Researcher: A phenylalanine lies exposed on a strand of the target, a DUF3237 domain-containing protein from Myxococcia, facing a 90-residue minibinder.

Target: MAAGRVGVASLRDSGREEETMEPLELVPLCKAFIQVDQTIALERTPTGSLLIGELVDSVWEGERFSLRQRGRAAGDWLDVAPDGTARVDVRLTLESDEGALVFVQYTGRTNLETGAAYTCPQFRTGASGLEWLNRVQAVAKGHFDAETMTVTYPEIFEMR

Starting binder: GRRSARLFFREFLENWASMSREERRILLDFFIELLSAGKSRAEFDGFGVRFAIVRDDDGEVHFYNEDDEEITFEELLELIREALEKRRRQ

Modelled complex:
Amino acid sequence: MAAGRVGVASLRDSGREEETMEPLELVPLCKAFIQVDQTIALERTPTGSLLIGELVDSVWEGERFSLRQRGRAAGDWLDVAPDGTARVDVRLTLESDEGALVFVQYTGRTNLETGAAYTCPQFRTGASGLEWLNRVQAVAKGHFDAETMTVTYPEIFEMR
Amino acid sequence: GRRSARLFFREFLENWASMSREERRILLDFFIELLSAGKSRAEFDGFGVRFAIVRDDDGEVHFYNEDDEEITFEELLELIREALEKRRRQ
Repeated sequence: MAAGRVGVASLRDSGREEETMEPLELVPLCKAFIQVDQTIALERTPTGSLLIGELVDSVWEGERFSLRQRGRAAGDWLDVAPDGTARVDVRLTLESDEGALVFVQYTGRTNLETGAAYTCPQFRTGASGLEWLNRVQAVAKGHFDAETMTVTYPEIFEMR
Repeated sequence: GRRSARLFFREFLENWASMSREERRILLDFFIELLSAGKSRAEFDGFGVRFAIVRDDDGEVHFYNEDDEEITFEELLELIREALEKRRRQ
């Protein structure tokens, strides 16, 4: 029936150990606080609503860096589909006490009823000593407080 | 309300450069506790130092020492510095 083919399967495997991939690990990276000043709303577009938030300040504090927003070229483009699905797209620039610059961009999903945000921050920098940030993929759960117009991240995690 | 909470954030942000990394972390933790956990009161009790940060029903943020006396942001920062110094000596 399969006598000639048994030899191939038998030869291939019995003496070899399979190396298993290490599981995903989430390692604390930093906490963050973002102050929004105002929101511009484009209602009833063909794809839903677009809410544009001006980010006027933020701090990103962790064991390996302490960063404050540099400048006002920063925003949150929140795209709300007709079915209520809400997507964020955030960009901002941060600066260390020593003048090192780090660009941050993240996307994610927001629950508009609870204020919860689920995001995936990425970093770009040429600063000496922070090059490792260019290789980090982060994830986070945050909260938008409409009364104060703030976004807080109790912890942003580095994926490993 | 909103104006009072923004005033507290302004003082925190204006003093950012003068704070150590540990002071920044402590204050940021309190911000996060008040804003994302829905709490009206955040308390510190450690190293012989106690203080509280309270968000009242009007949305205003107040600082209190261990005797429940209202204090300024500068006095709060001095208490945080005292706690960190005492921790260092243990």

Modeller: That is the target's Phe33, which binder helices 1 and 2 both touch. Every structure and binding effect here comes from computation rather than experiment.

Researcher: Binder Leu13 touches target Asp57 and Arg68, Leu28 touches Lys31, Phe33 and Val59, and Asp29 pairs with Lys31. What does L13Y/L28Q/D29E do?

Modeller: Predicted binding becomes much weaker. Tyr13 spreads along the target's strands, but Gln28 loses Val59 and Glu29 loses the salt bridge. Making a greasy contact polar probably contributes.

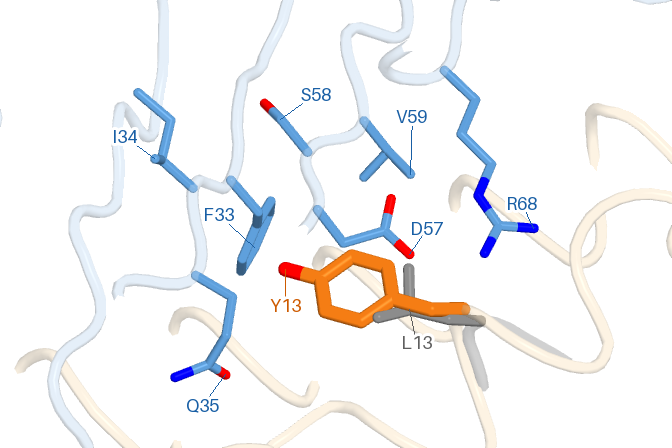
L13Y near target Asp57, Val59 and Arg68, with the old side chain gray, the new one orange and target residues blue. Dashes in these pictures mark polar contacts in a single prediction; the text goes by what most predictions agree on, which may be fewer bonds.

Researcher: Binder Leu35 rests on target Phe33 and three threonines, Phe31 has no steady partner, and Gly59 grazes Glu147. Does F31M/L35V/G59H impair binding?

Modeller: No, predicted binding improves, and these mutations carry forward. Met31 reaches target Phe33, Val35 touches Phe33, Asp145 and Thr152, and His59 meets Glu147. Fuller cover of the ring may help.

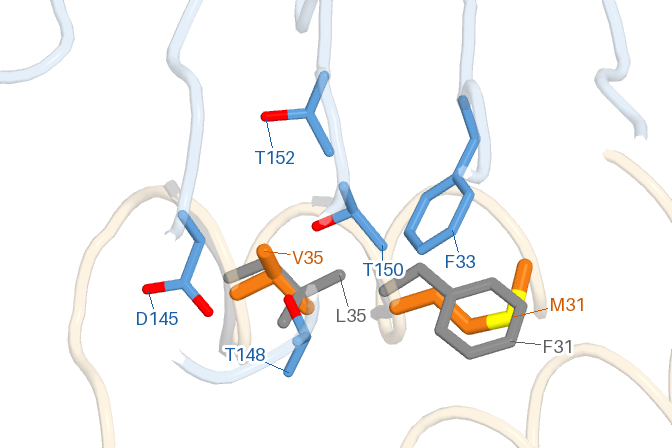
L35V and F31M beside target Phe33 and Thr152.

Researcher: Binder Arg10 and Glu14 lack steady contacts, while Ser36 touches target His143. Is the target held less tightly after R10Q/E14Q/S36E?

Modeller: More tightly, the prediction says, so this becomes the best design so far. Neither glutamine finds a steady partner and Glu36 only brushes target Pro154, leaving the gain unexplained.

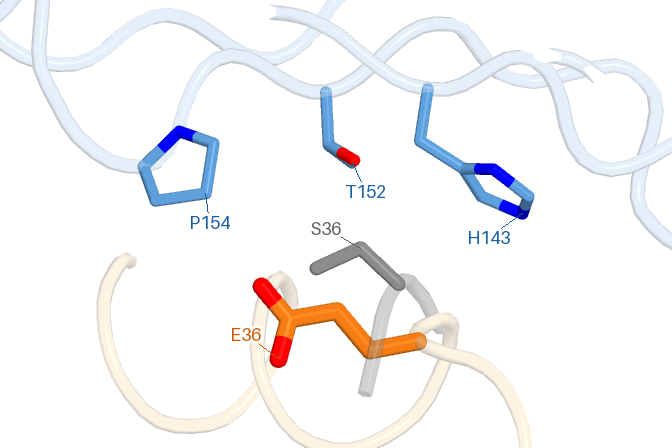
S36E near target His143 and Pro154.

Researcher: Binder Ile32 contacts target Lys31, Thr152 and Pro154, Arg55 pairs with Asp145, and His59 hydrogen-bonds to Glu147. What is the effect of I32V/R55H/H59Y?

Modeller: Negative, and strongly so in the model. Val32 trades target Thr152 for Phe33, while His55 and Tyr59 disengage. Losing the hold on that acidic pair may be costly.

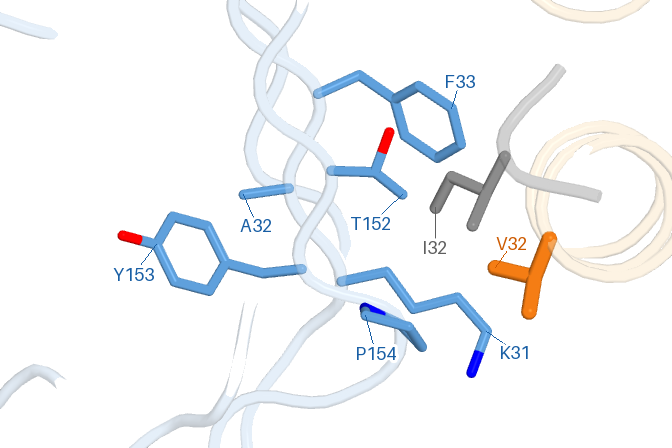
I32V near target Lys31, Phe33 and Pro154.

Researcher: Binder Ala5 touches target Thr148, Leu13 has a backbone hydrogen bond to Arg68, and Arg24 engages Ser66 and Asp97. Should I prioritize A5G/L13M/R24K?

Modeller: No, expected binding falls. Met13 loses that bond, Lys24 keeps target Asp97 but drops Ser66, and Gly5 scarcely makes contact. Glycine may also loosen helix 1.

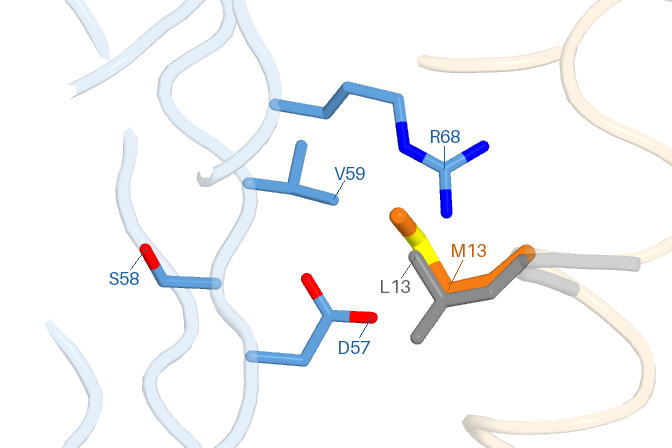
L13M near target Asp57, Val59 and Arg68.

Researcher: Binder Phe9 spans target Phe33, Gln35 and Asp57 through Val59, alongside Leu13. Arg21 pairs with Glu61 and hydrogen-bonds to nearby backbone. Does F9L/L13F/R21Y outperform the best design so far?

Modeller: It is predicted to underperform. Phe13 spreads widely, but Leu9 retains only target Phe33, and Tyr21 only Ser66. The added ring apparently cannot repay those losses.

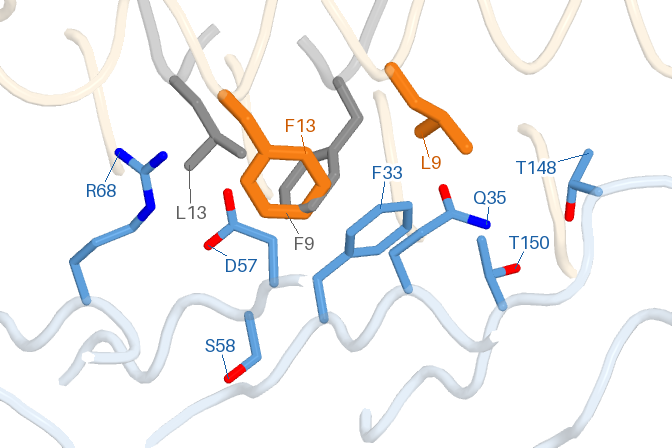
L13F and F9L near target Phe33, Asp57 and Arg68.

Researcher: Binder Phe9 and Val35 both touch target Phe33, Ile32 lies against Pro154, and His59 against Glu147. What follows from F9E/I32E/V35Y/H59R?

Modeller: Modelled binding weakens greatly. The binder shifts and Tyr35 has no steady contact. Glu32 and Arg59 form salt bridges, but Glu32 also nears the target's like-charged Glu155. Acids probably suit these hydrophobic positions poorly.

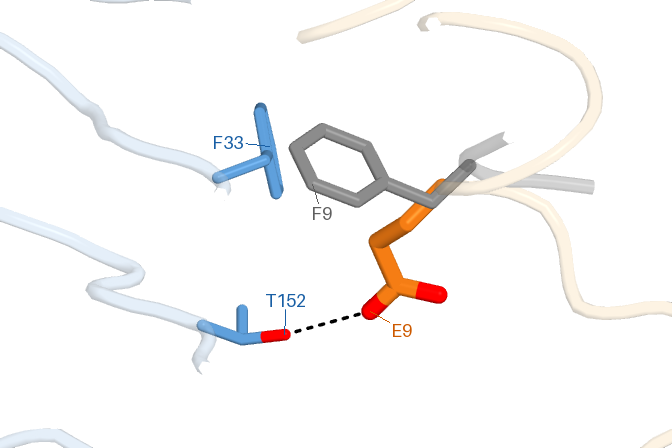
F9E near target Phe33 and Thr152, with the old binder overlaid on the new pose.

Researcher: Binder Arg6 pairs with target Asp37, Asp29 with Lys31, and Val35 touches Phe33 and Thr152. Does R6H/D29Q/V35L harm binding?

Modeller: Yes, as predicted here. Leu35 touches more of the target, but His6 and Gln29 offer hydrogen bonds, to Gln35 and Lys31, in place of salt bridges. Those charge pairs seem useful.

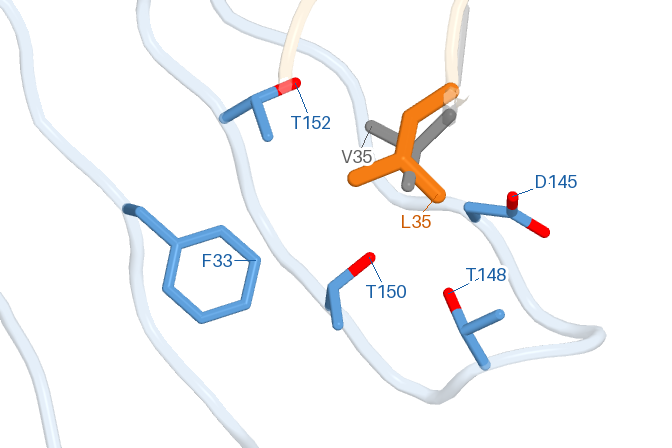
V35L near target Phe33, Asp145 and Thr152.

Researcher: Binder Arg21 pairs with target Glu61, Arg55 with Asp145, and Met31 rests on Phe33. Does R21Q/M31V/R55E loosen the grip?

Modeller: Yes, the computed loss is large. Val31 still touches target Phe33 and Gln21 keeps some backbone bonds, but both salt bridges disappear. Target Asp145 and Glu147 may repel Glu55.

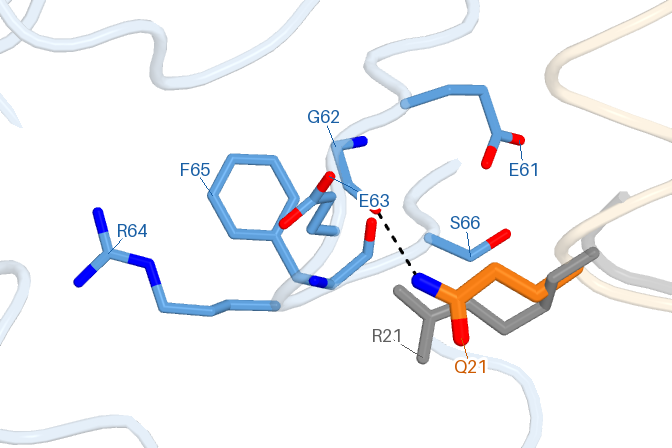
R21Q near target Glu61, Gly62 and Ser66.

Researcher: Binder Phe9 and Leu13 share target Asp57, Arg25 touches Glu61, and Glu36 skims Pro154. Your verdict on F9I/L13P/R25Q/E36L?

Modeller: Sharply negative for predicted binding. Ile9 keeps most contacts and Leu36 gains target His143, but Gln25 hardly engages, and Pro13 loses the bond to Arg68. Proline probably distorts helix 1.

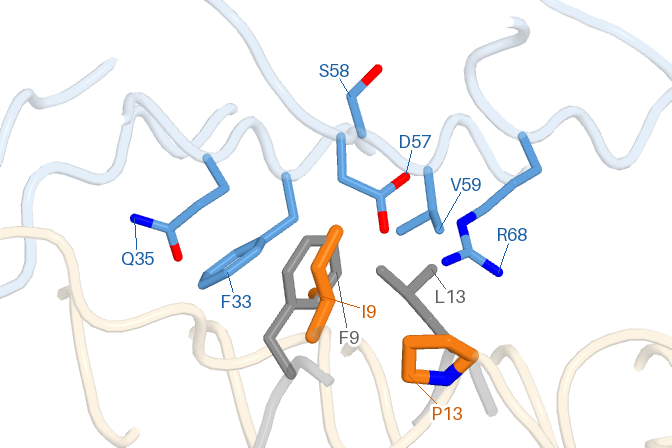
F9I and L13P near target Phe33, Asp57 and Arg68.

Researcher: Binder Phe12 touches target Val59, Val35 touches Phe33, and His59 bonds to Glu147. Is F12L/V35A/H59G worth prioritizing?

Modeller: Not particularly, since expected binding is about the same. All three contacts fade or vanish, suggesting they are dispensable. The best design so far stays.

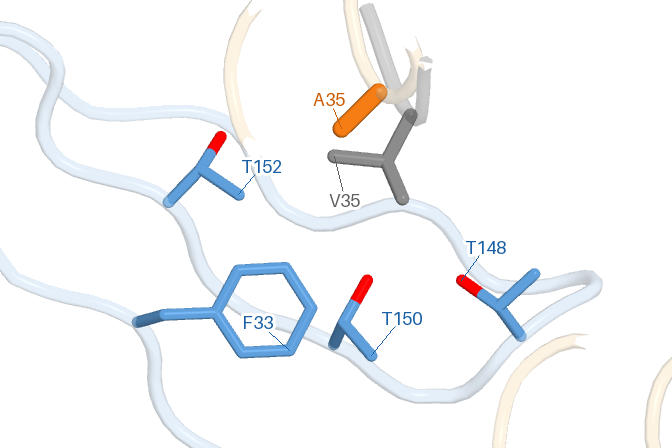
V35A near target Phe33 and Thr152.

Researcher: Binder Arg25 touches target Glu61, Ile32 spans Lys31, Thr152 and Pro154, and Glu36 grazes Pro154. Would R25I/I32K/E36D come out ahead?

Modeller: It falls far behind in the prediction. Ile25 moves to target Lys31, Asp36 disengages, and Lys32 keeps only Pro154. A charge again seems a poor substitute for isoleucine's packing.

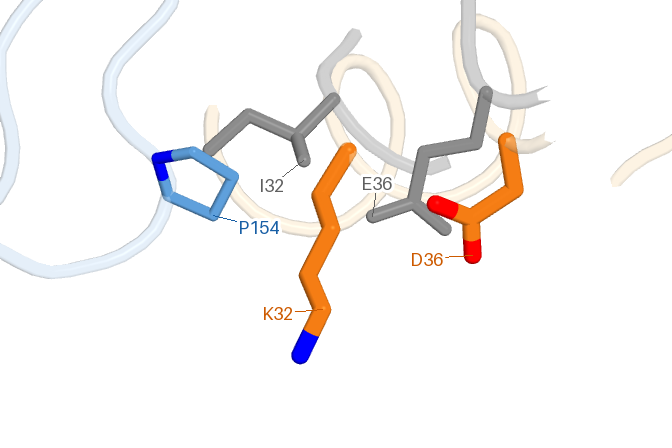
I32K and E36D near target Pro154, with the old binder overlaid on the new pose.

Researcher: Binder Phe12 touches target Val59, and Leu13 touches Asp57 and Arg68. Met19 and Ile53 lack steady partners. What is the consequence of F12L/L13I/M19F/I53L?

Modeller: Predicted binding strengthens, and all four carry forward. Ile13 keeps the backbone bond and adds target Phe33, Gln35 and Val59. Its compact, branched shape may fit well, though the other three, without steady contacts, could help indirectly.

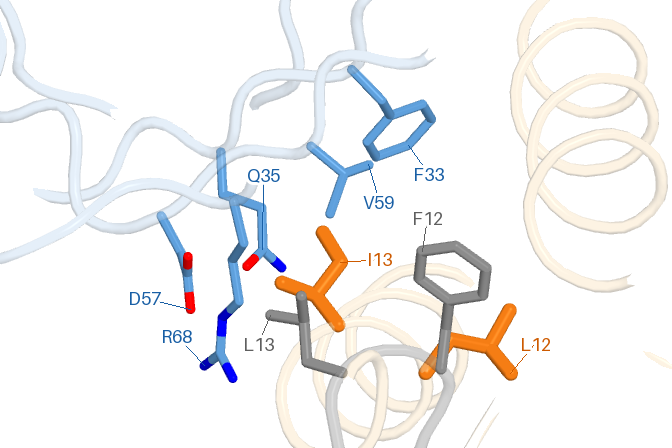
L13I and F12L near target Phe33, Val59 and Arg68.

Researcher: Binder Phe9 now touches target Phe33 and Thr148, while Gln14 brushes Arg68 and Arg25 brushes Glu63. Does F9Y/Q14E/R25M impair binding?

Modeller: Yes, modelled binding declines. Tyr9 and Glu14 keep the same partners, and Met25 gains target Lys31 and Glu61, so the contacts give no clear reason.

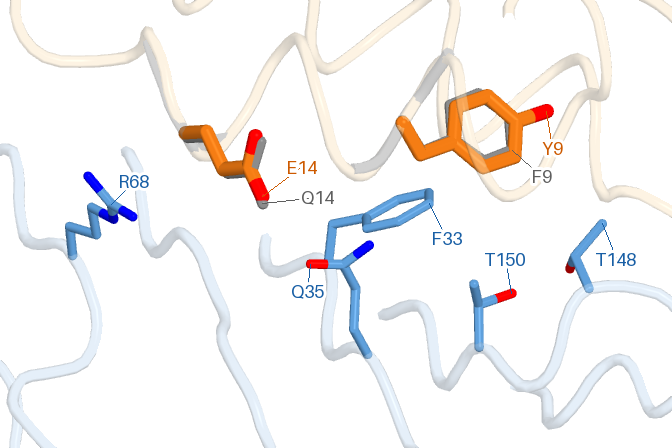
F9Y and Q14E near target Phe33, Arg68 and Thr148.

Researcher: Binder Arg6 pairs with target Asp37, Arg21 touches Ser66, and Met31 touches Phe33. Is binding less tight with R6Q/R21E/M31F?

Modeller: Much less tight, by prediction. Phe31 still meets target Phe33, but Gln6 loses the salt bridge and Glu21 disengages. Removing positive charge probably hurts against this acidic surface.

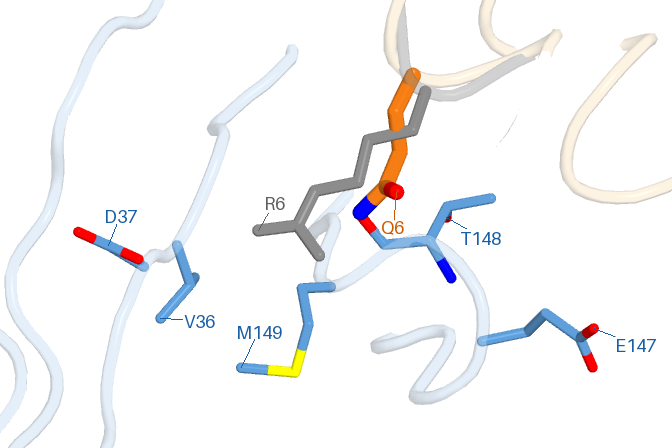
R6Q near target Asp37, Thr148 and Met149.

Researcher: Which candidate is best overall?

Modeller: The one combining F31M/L35V/G59H, R10Q/E14Q/S36E and F12L/L13I/M19F/I53L. It is predicted to bind far better than the starting design, with a confidently modelled interface.

Final binder: GRRSARLFFQELIQNWASFSREERRILLDFMIELVEAGKSRAEFDGFGVRFALVRDDDHEVHFYNEDDEEITFEELLELIREALEKRRRQ

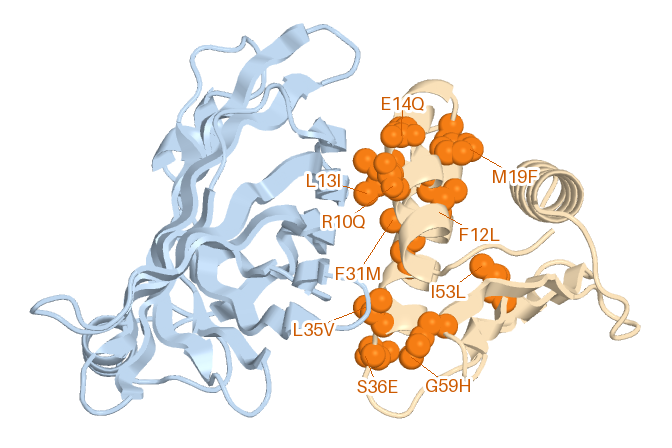
The final complex, with the target pale blue, the binder pale orange and side chains that differ from the start as orange spheres.

Researcher: What does this target want from a binder?

Modeller: The predictions favor hydrophobic cover of target Phe33 by binder Phe9, Ile13, Leu28 and Met31, with something small at position 35. Ile32 extends that packing to target Thr152 and Pro154, and Trp16 covers Val59.

Around this core, they favor complementary charges: binder Arg6 with target Asp37, Arg24 with Asp97, Arg55 with Asp145, and Asp29 with Lys31, plus Arg21 near Ser66.

They disfavor charges at binder positions 9 and 32, acids at 21 and 55, and proline within helix 1. Since every candidate combines several mutations, these individual preferences remain inferences.